# A nanobody at the surface of kinesin light chain

The target is kinesin light chain from leotiomyceta: MANLASTYWNQGRWKEAESLEVQVMETMKTVLGPDHPDTLTSMANLASTYRNQGRWKEAESLEVQVMETIKTVLGPDHPDTLTSMANLAFTWNSQGRDDKAFELMEQTGV

The starting nanobody, numbered sequentially like the target: DVQLVESGGGLVQPGGSLRLSCAASESSYPPYPDAWYRQGPGEQRELVAVIQLFDSTKYADSVKGRFTISRDNAKNMVYLLMSNLRPEDTAVYYCNREGLDPWGQGTQVTVSS

Folding the sequences together gives this model.
């Protein structure tokens, strides 16, 4: 299922990728729990698909959850925490919220 | 503004290897490229590899097992190690953030005997 979703994503078939990614994410939340790295990865994948459809609010909702969870579990300086913050900042920039995106990235010490 | 600079391309024989690098310019913009694309002669740009959270990777079927994407977030760099190159890998290679950033000039990879 995840491999097929990746194929659809690579082909720009966003609606087909989204359908599979929702199922993968829900399964991983149930089987592995909401804090598991595979669950968080599945949420980031779905957020990416939402970004590519221009569905910025849906992407933002997932990206906030991912970032807050990773920051709590791994700490604010972990490379994956920084990646999650950059994903959210990108979504905010795409919504025209450049000041919020900049403020978030300043927290990374860059 | 994000500016992405690809490098490391060149002429190589079939079976050879190359390592591509992508540098994002410093700025207030989120700078983490996460993907490589390529565009062959007369073809559309296609995704080659992407690296996501927890270094989770995805690859086009045509390159799986031969190419490896990696990154160094501290240096804001992404890399593509290409092994066992074939003539069909000939293309201009671009790094990007899911195809949503302005495209750089790319780096030419040419595989011919």
């Amino acid at each position: 299922m995840a491999n097929l979703a990746s194929t659809y994503w690579n082909q720009g078939r966003w609606k087909e990728a989204e359908s599979l990614e929702v199922q993968v994410m829900e399964t991983m939340k149930t089987v592995l729990g909401p804090d598991h790295p595979d669950t968080l990865t599945s949420m980031a994948n779905l957020a990416s698909t939402y970004r590519n459809q221009g569905r910025w609010k849906e992407a933002e909702s997932l990206e906030v959850q991912v970032m807050e969870t990773i920051k709590t579990v791994l700490g604010p300086d972990h490379p994956d925490t920084l990646t999650s913050m950059a994903n959210l900042a990108f979504t905010w920039n795409s919504q025209g919220r450049d000041d919020k995106a900049f403020e978030l990235m300043e927290q990374t010490g860059v | 503004d994000v500016q992405l600079v690809e490098s490391g391309g060149g002429l190589v024989q079939p079976g050879g290897s190359l390592r591509l690098s992508c540098a994002a310019s410093e700025s207030s913009y989120p700078p983490y490229p996460d993907a490589w694309y390529r565009q062959g002669p007369g073809e559309q740009r296609e995704l080659v590899a992407v690296i996501q959270l927890f270094d989770s990777t995805k690859y086009a079927d045509s390159v799986k097992g031969r190419f490896t994407i990696s990154r160094d977030n501290a240096k804001n760099m992404v890399y593509l190690l290409m092994s066992n190159l074939r003539p069909e890998d000939t293309a201009v290679y671009y790094c990007n953030r899911e195809g949503l950033d302005p495209w750089g000039q790319g780096t030419q990879v040419t595989v011919s005997s």

All structures and outcomes here are computed predictions, not measurements, and real binding may differ.

## Across the three CDRs

Step 1 changes the binder by Y29N, L53R and E98H, and predicted recognition of the target is far poorer than in the parent sequence, the best design so far. Originally, Y29 rests on target N93, L53 fits among target A44, I70, T83 and S84, and E98 forms a salt bridge with target R51. The variant has no reliable placement, though burying a charge at 53 and removing one at 98 are both plausible costs.

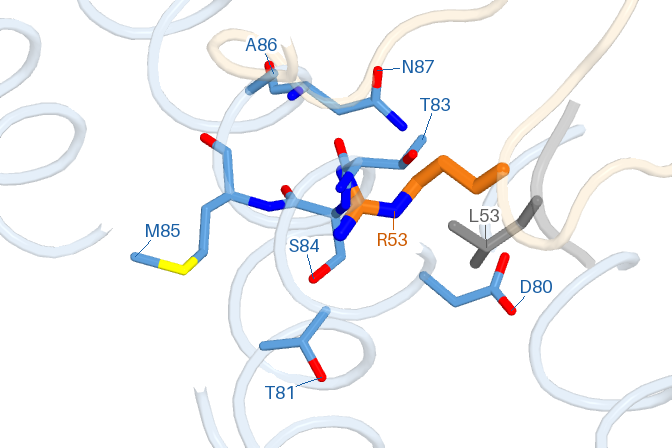
L53R is laid onto the earlier pose near target T83 and S84, with the old side chain gray, the new one orange and target residues blue. Throughout, dashed lines are the polar contacts of just the one model drawn; a bond that most other predictions lack is treated as absent in the text.

Step 2 makes Y29Q, Q52R and L100S, and predicted affinity goes up. Q29 lies against target F102 instead of N93, while binder Y32 reaches target M105. R52 gives up a hydrogen bond to target N45, and S100 only grazes target F90, where leucine sat snugly. The contacts do not clearly explain the gain, and all three changes carry forward.

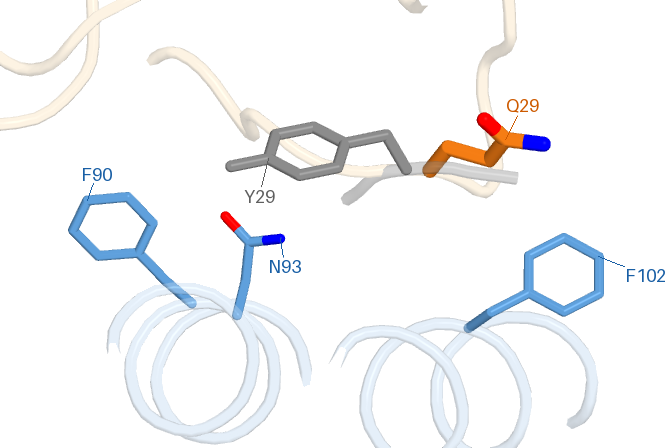
Y29Q is shown with target F90, N93 and F102.

In step 3, the L53V, F54Y and E98P variant loses heavily on predicted affinity. In the parent sequence, L53 and F54 share a hydrophobic patch around target L40 and I70, and E98 bonds to target S48, R51 and N52. No dependable pose emerges, but valine has less reach than leucine, and proline cannot supply those polar bonds.

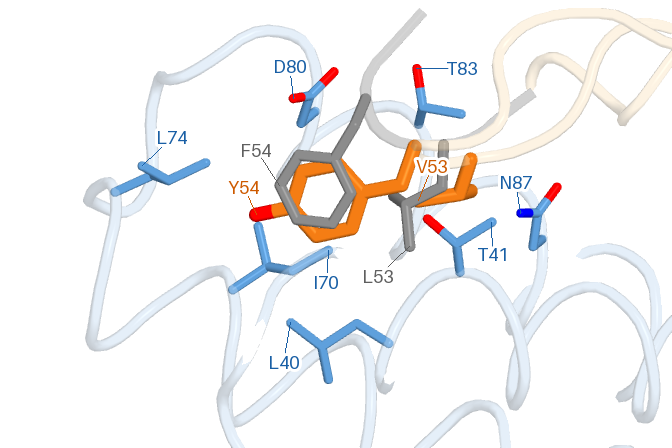
F54Y and L53V are shown with target L40, I70, D80 and T83.

Step 4 introduces P30R and S56R, and the variant shows better predicted binding. S56 only brushes target T41, whereas R56 hydrogen-bonds to it and forms a salt bridge with target D38. R30 keeps little of proline's contact with target N93. The new charge pair is the likelier source of the gain, and both changes join the parent sequence.

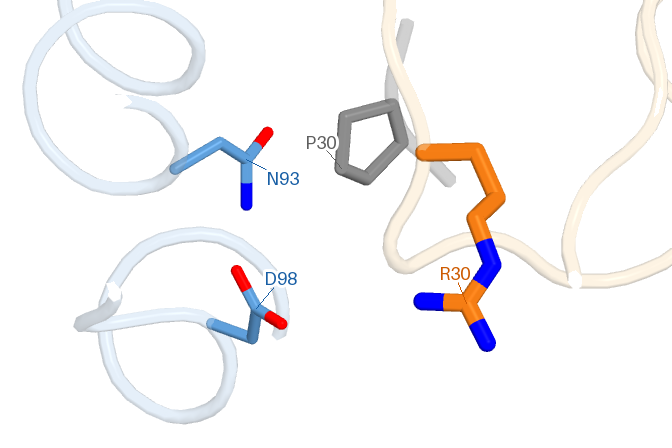
P30R is shown with target N93 and D98.

With Q29Y and S100Y in step 5, binding is expected to decrease sharply. Q29 and S100 had rested against target F102 and F90, and the variant cannot be placed with confidence. Tyrosine fitted at 29 in the starting design, so either its surroundings now differ or the ring at 100 is too bulky.

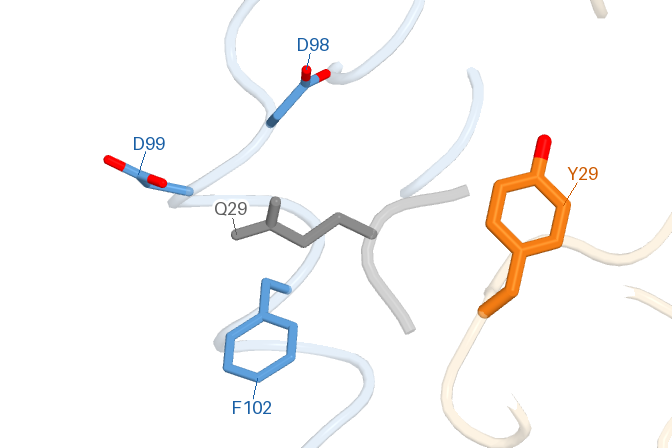
Q29Y is laid onto the earlier pose beside target D98, D99 and F102.

## Binder position 54 and the patch around target I70

Step 6 tries Y32F and F54L, and predicted recognition is much poorer than in the parent sequence. F32 retains target A86 and M105 and adds L82 and V110. L54 keeps the backbone hydrogen bond to target D80 but loses L40 and I70, suggesting that leucine underfills the space the ring occupied.

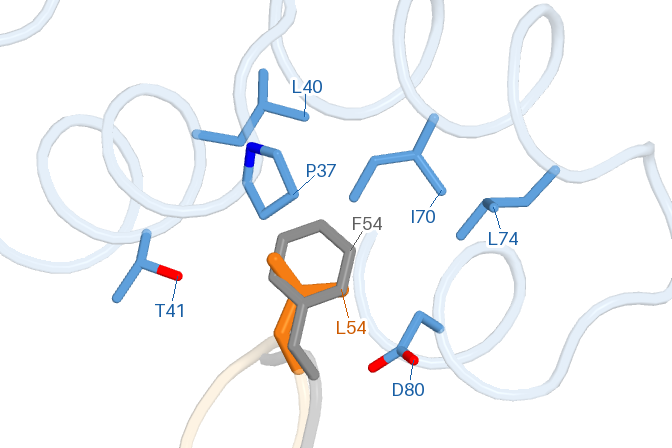
F54L is shown with target P37, L40, I70 and D80.

Step 7 combines L53R and F54V, and predicted affinity falls steeply. Both original residues cover target L40 and I70, and their replacements yield no trustworthy pose. A charged group beside a much smaller side chain probably suits this oily surface badly.

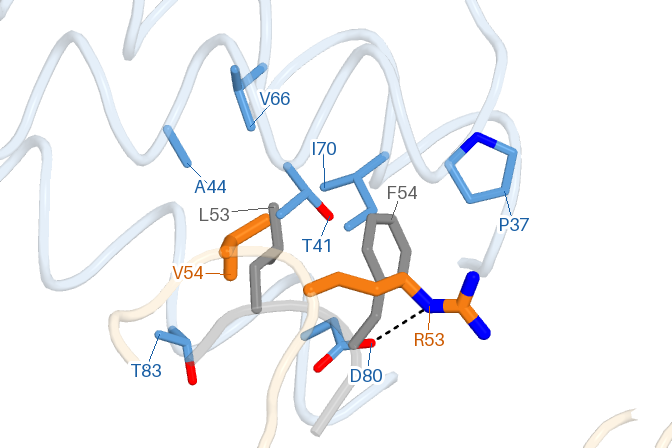
L53R and F54V are shown with target P37, I70, D80 and T83.

In step 8, the Q29W and F54M variant loses by a wide margin on predicted affinity. W29 spreads beyond target F102 onto N93, A101 and M105, while M54 holds target P37, I70 and D80 but misses L40. Binder R56 and R71 also lose hydrogen bonds to target T41 and T83. Broader contact in CDR1 apparently cannot offset a disturbed fit around CDR2.

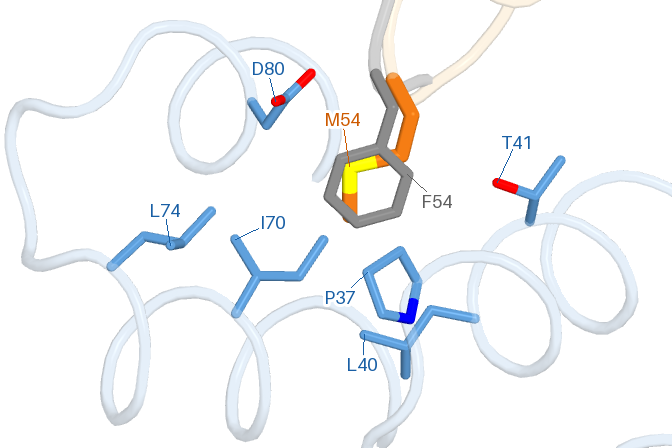
F54M is shown with target P37, L40, I70 and D80.

Step 9 makes F54I and E98Q, and the variant shows far poorer modelled binding. Its position on the target is uncertain. Isoleucine lacks the flat ring that covered target P37 and L40, and glutamine cannot form the salt bridge with target R51, so either could be responsible.

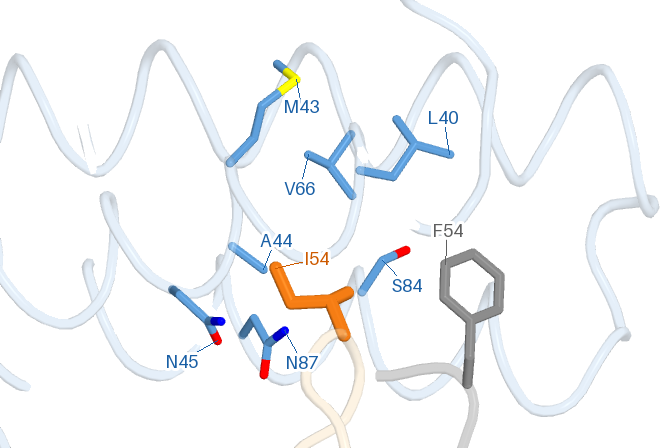
F54I is laid onto the earlier pose near target L40, A44 and V66.

## The polar borders of CDR2 and CDR3

With S28T and R56S in step 10, binding is expected to decrease. T28 skims target F102 just as serine did, but S56 forfeits the salt bridge to target D38 and the hydrogen bond to T41. Read alongside step 4, this points to a real contribution from R56 in the model.

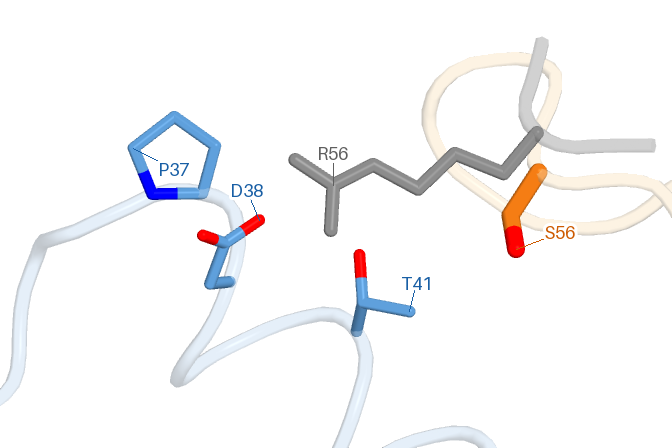
R56S is shown with target P37, D38 and T41.

Step 11 makes F54Y and D55S, and predicted recognition is about equal to that of the parent sequence, which is retained. Y54 reproduces the contacts of phenylalanine, supporting the idea that the ring matters and shifting suspicion in step 3 toward L53V and E98P. S55 removes a negative charge close to target D80, without a net benefit for the pair.

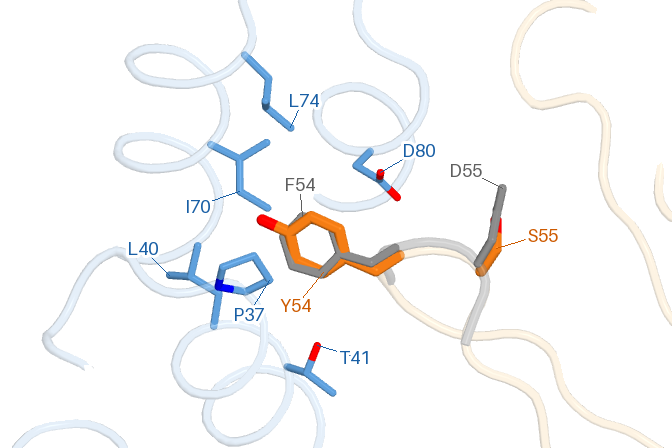
F54Y and D55S are shown with target P37, L40, I70 and D80.

Step 12 pairs R52H with L53R, and predicted affinity drops a long way. R52 had only glancing contact with target W9, N45 and S48, whereas L53 was seated on target L40, I70 and T83. The model finds no convincing pose, as in the earlier variants with arginine at 53, making that change the stronger suspect.

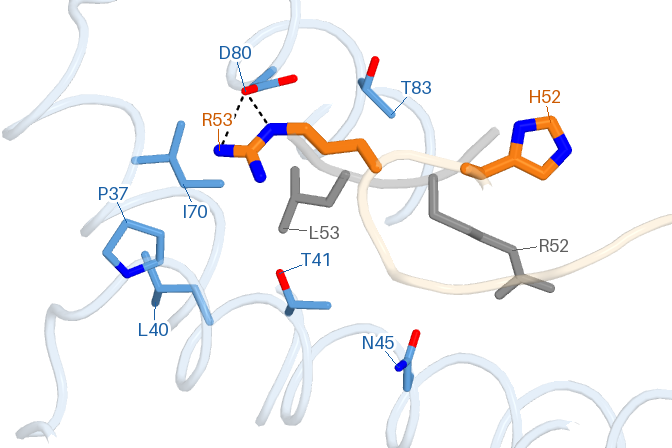
L53R and R52H are shown with target L40, N45, I70 and T83.

In step 13, the Y32F and R97W variant loses on predicted affinity. W97 removes a like-charge encounter with target R51 and lies against R51 and F90, but gives up the hydrogen bond to target N87. F32 leaves target A86 and M105 for V110. Relieving the repulsion seems not to repay these losses.

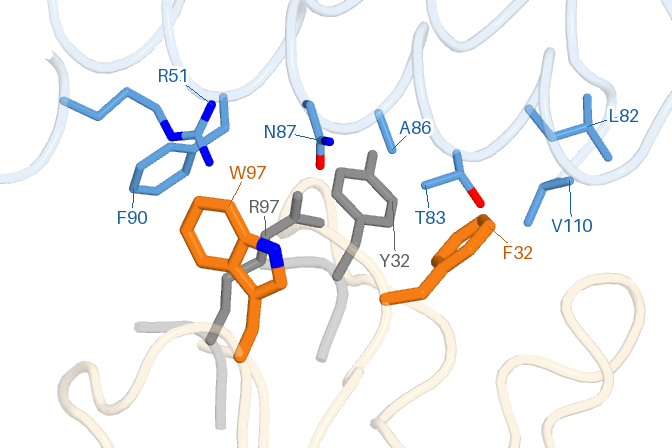
R97W and Y32F are shown with target R51, A86, N87, F90 and V110.

## CDR1 near target D99, and CDR2 near target T41

Step 14 introduces S27G and S28R, and the variant shows better predicted binding. Neither serine engaged the target much. R28 now forms a salt bridge with target D99 and a backbone hydrogen bond to N93, while binder Q29 trades target F102 for a hydrogen bond to D98. Glycine may help the loop adjust to this acidic stretch, and both changes carry forward.

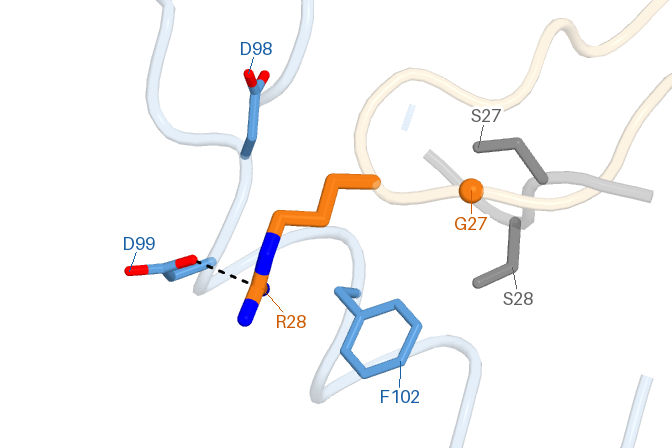
S28R and S27G are shown by target D98, D99 and F102, with the old binder laid onto the new pose.

With L53Y and E98D in step 15, binding is expected to decrease greatly. No credible pose is found. Tyrosine may crowd the leucine's site by target I70 and T83, and aspartate, although still negative, may be too short to reach target S48, R51 and N52.

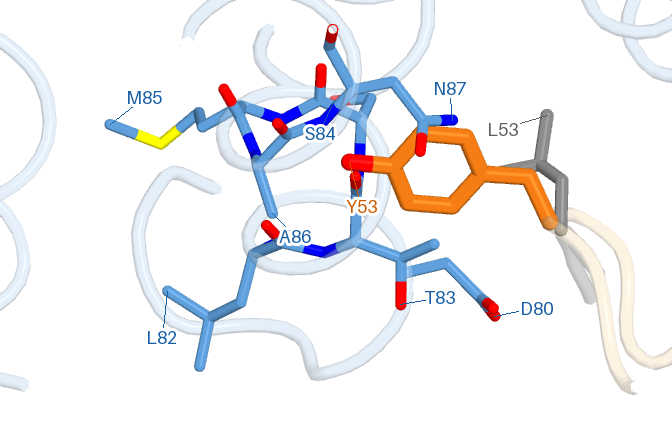
L53Y is laid onto the earlier pose near target T83, S84 and N87.

Step 16 makes L53I and R56I, and predicted recognition is far poorer than in the parent sequence. The variant's placement is unreliable, and isoleucine at 56 cannot pair with target D38. Losing that pair was less costly in step 10, so branching near the backbone at 53, or a hydrophobic residue at 56, may add a penalty.

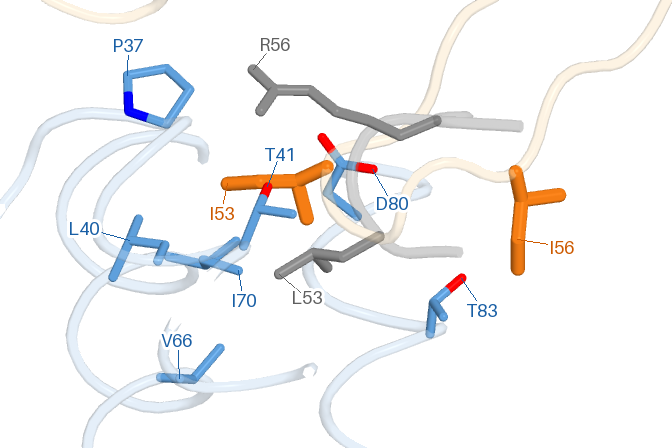
L53I and R56I are shown with target L40, T41, I70 and T83.

Step 17 tries R28Y and D55A, and predicted affinity goes down. Y28 leans on target V110, abandoning the bonds to D99 and N93, and binder Q29 and R30 lose hydrogen bonds to target D98 and V110. A55 removes the like charge near target D80, but the disrupted CDR1 network probably matters more.

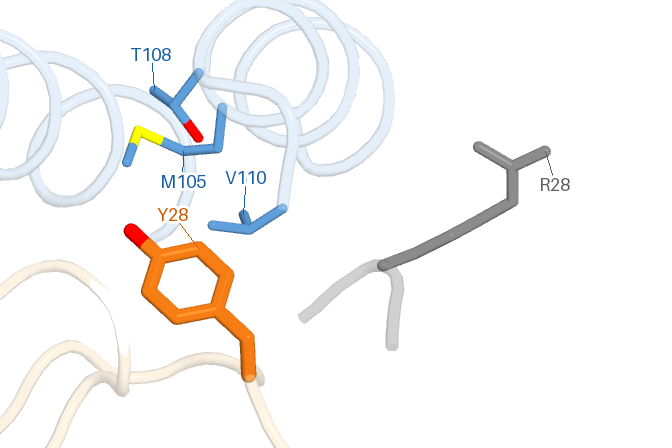
R28Y is shown by target M105, T108 and V110, with the old binder laid onto the new pose.

In step 18, the R30G and R52E variant loses badly on predicted affinity. R30 has by now settled on target V110, hydrogen-bonding to its backbone, and glycine makes no lasting contact. Binder R28 moves over to V110 and loses target D99, while Q29 loses target D98. E52 remains peripheral, so R30 may be organizing CDR1, though the charge reversal could also contribute.

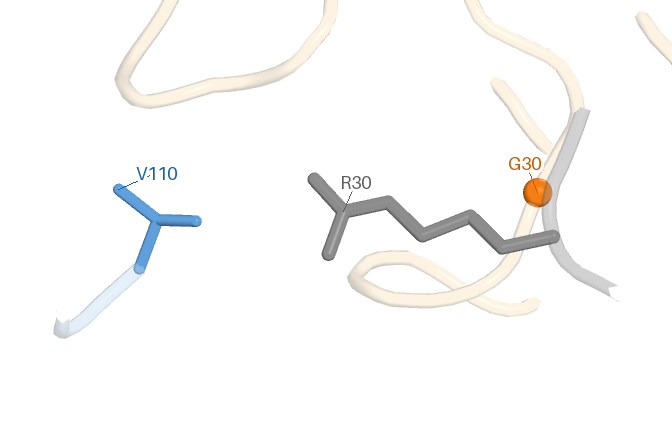
R30G is shown with target V110.

Step 19 makes R56Y and K58R, and the variant shows much poorer predicted binding, with no settled pose. K58 only skirted target N3 and S6, and arginine preserves its charge. The likelier cause is tyrosine at 56, which replaces the partner of target D38 with a bulky neutral ring.

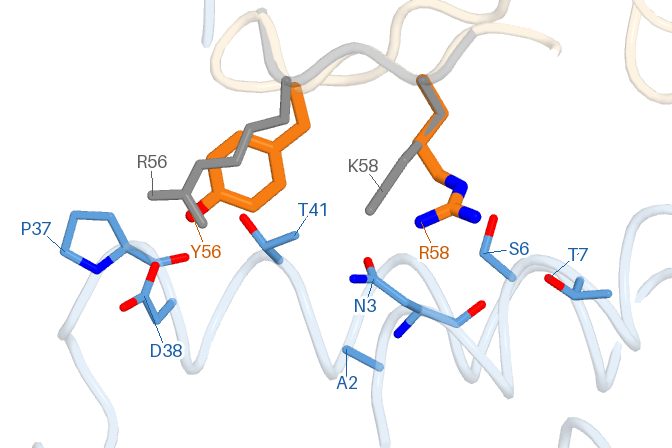
R56Y and K58R are laid onto the earlier pose near target N3, S6, D38 and T41.

## The whole interface

The best design comes from step 14 and carries S27G, S28R, Y29Q, P30R, Q52R, S56R and L100S. It has a confidently modelled interface and far better predicted binding than the start.

Its sequence is: DVQLVESGGGLVQPGGSLRLSCAASEGRQRPYPDAWYRQGPGEQRELVAVIRLFDRTKYADSVKGRFTISRDNAKNMVYLLMSNLRPEDTAVYYCNREGSDPWGQGTQVTVSS

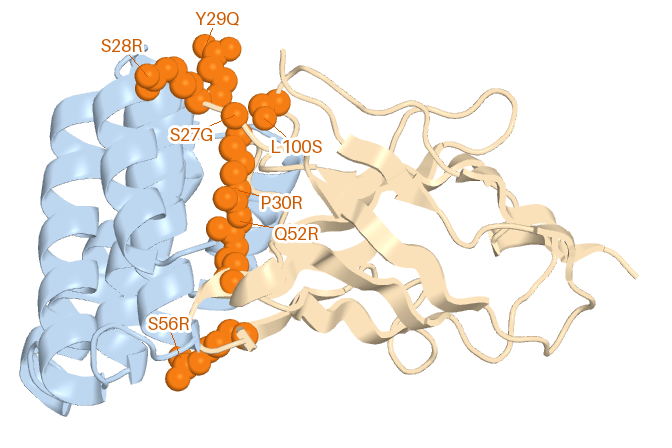
The final complex shows the target in pale blue, the binder in pale orange and side chains that differ from the start as orange spheres.

The predictions favor a hydrophobic center, with binder L53 and an aromatic ring at 54, phenylalanine or possibly tyrosine, covering target L40 and I70. Nearby, binder Y32 lies on target A86 and M105, and framework R71 and N73 hydrogen-bond to target T83.

Around that center, they favor long polar side chains: R56 for target D38, R28 for target D99, Q29 for target D98, R30 for the backbone of target V110, R97 for target N87, and E98 for target S48, R51 and N52.

Because changes always came in groups, individual roles remain inferences. The patterns to avoid are charge or altered shape at 53, nonaromatic residues at 54, a shortened or neutralized E98, and trading the polar bonds at the edges for extra hydrophobic bulk.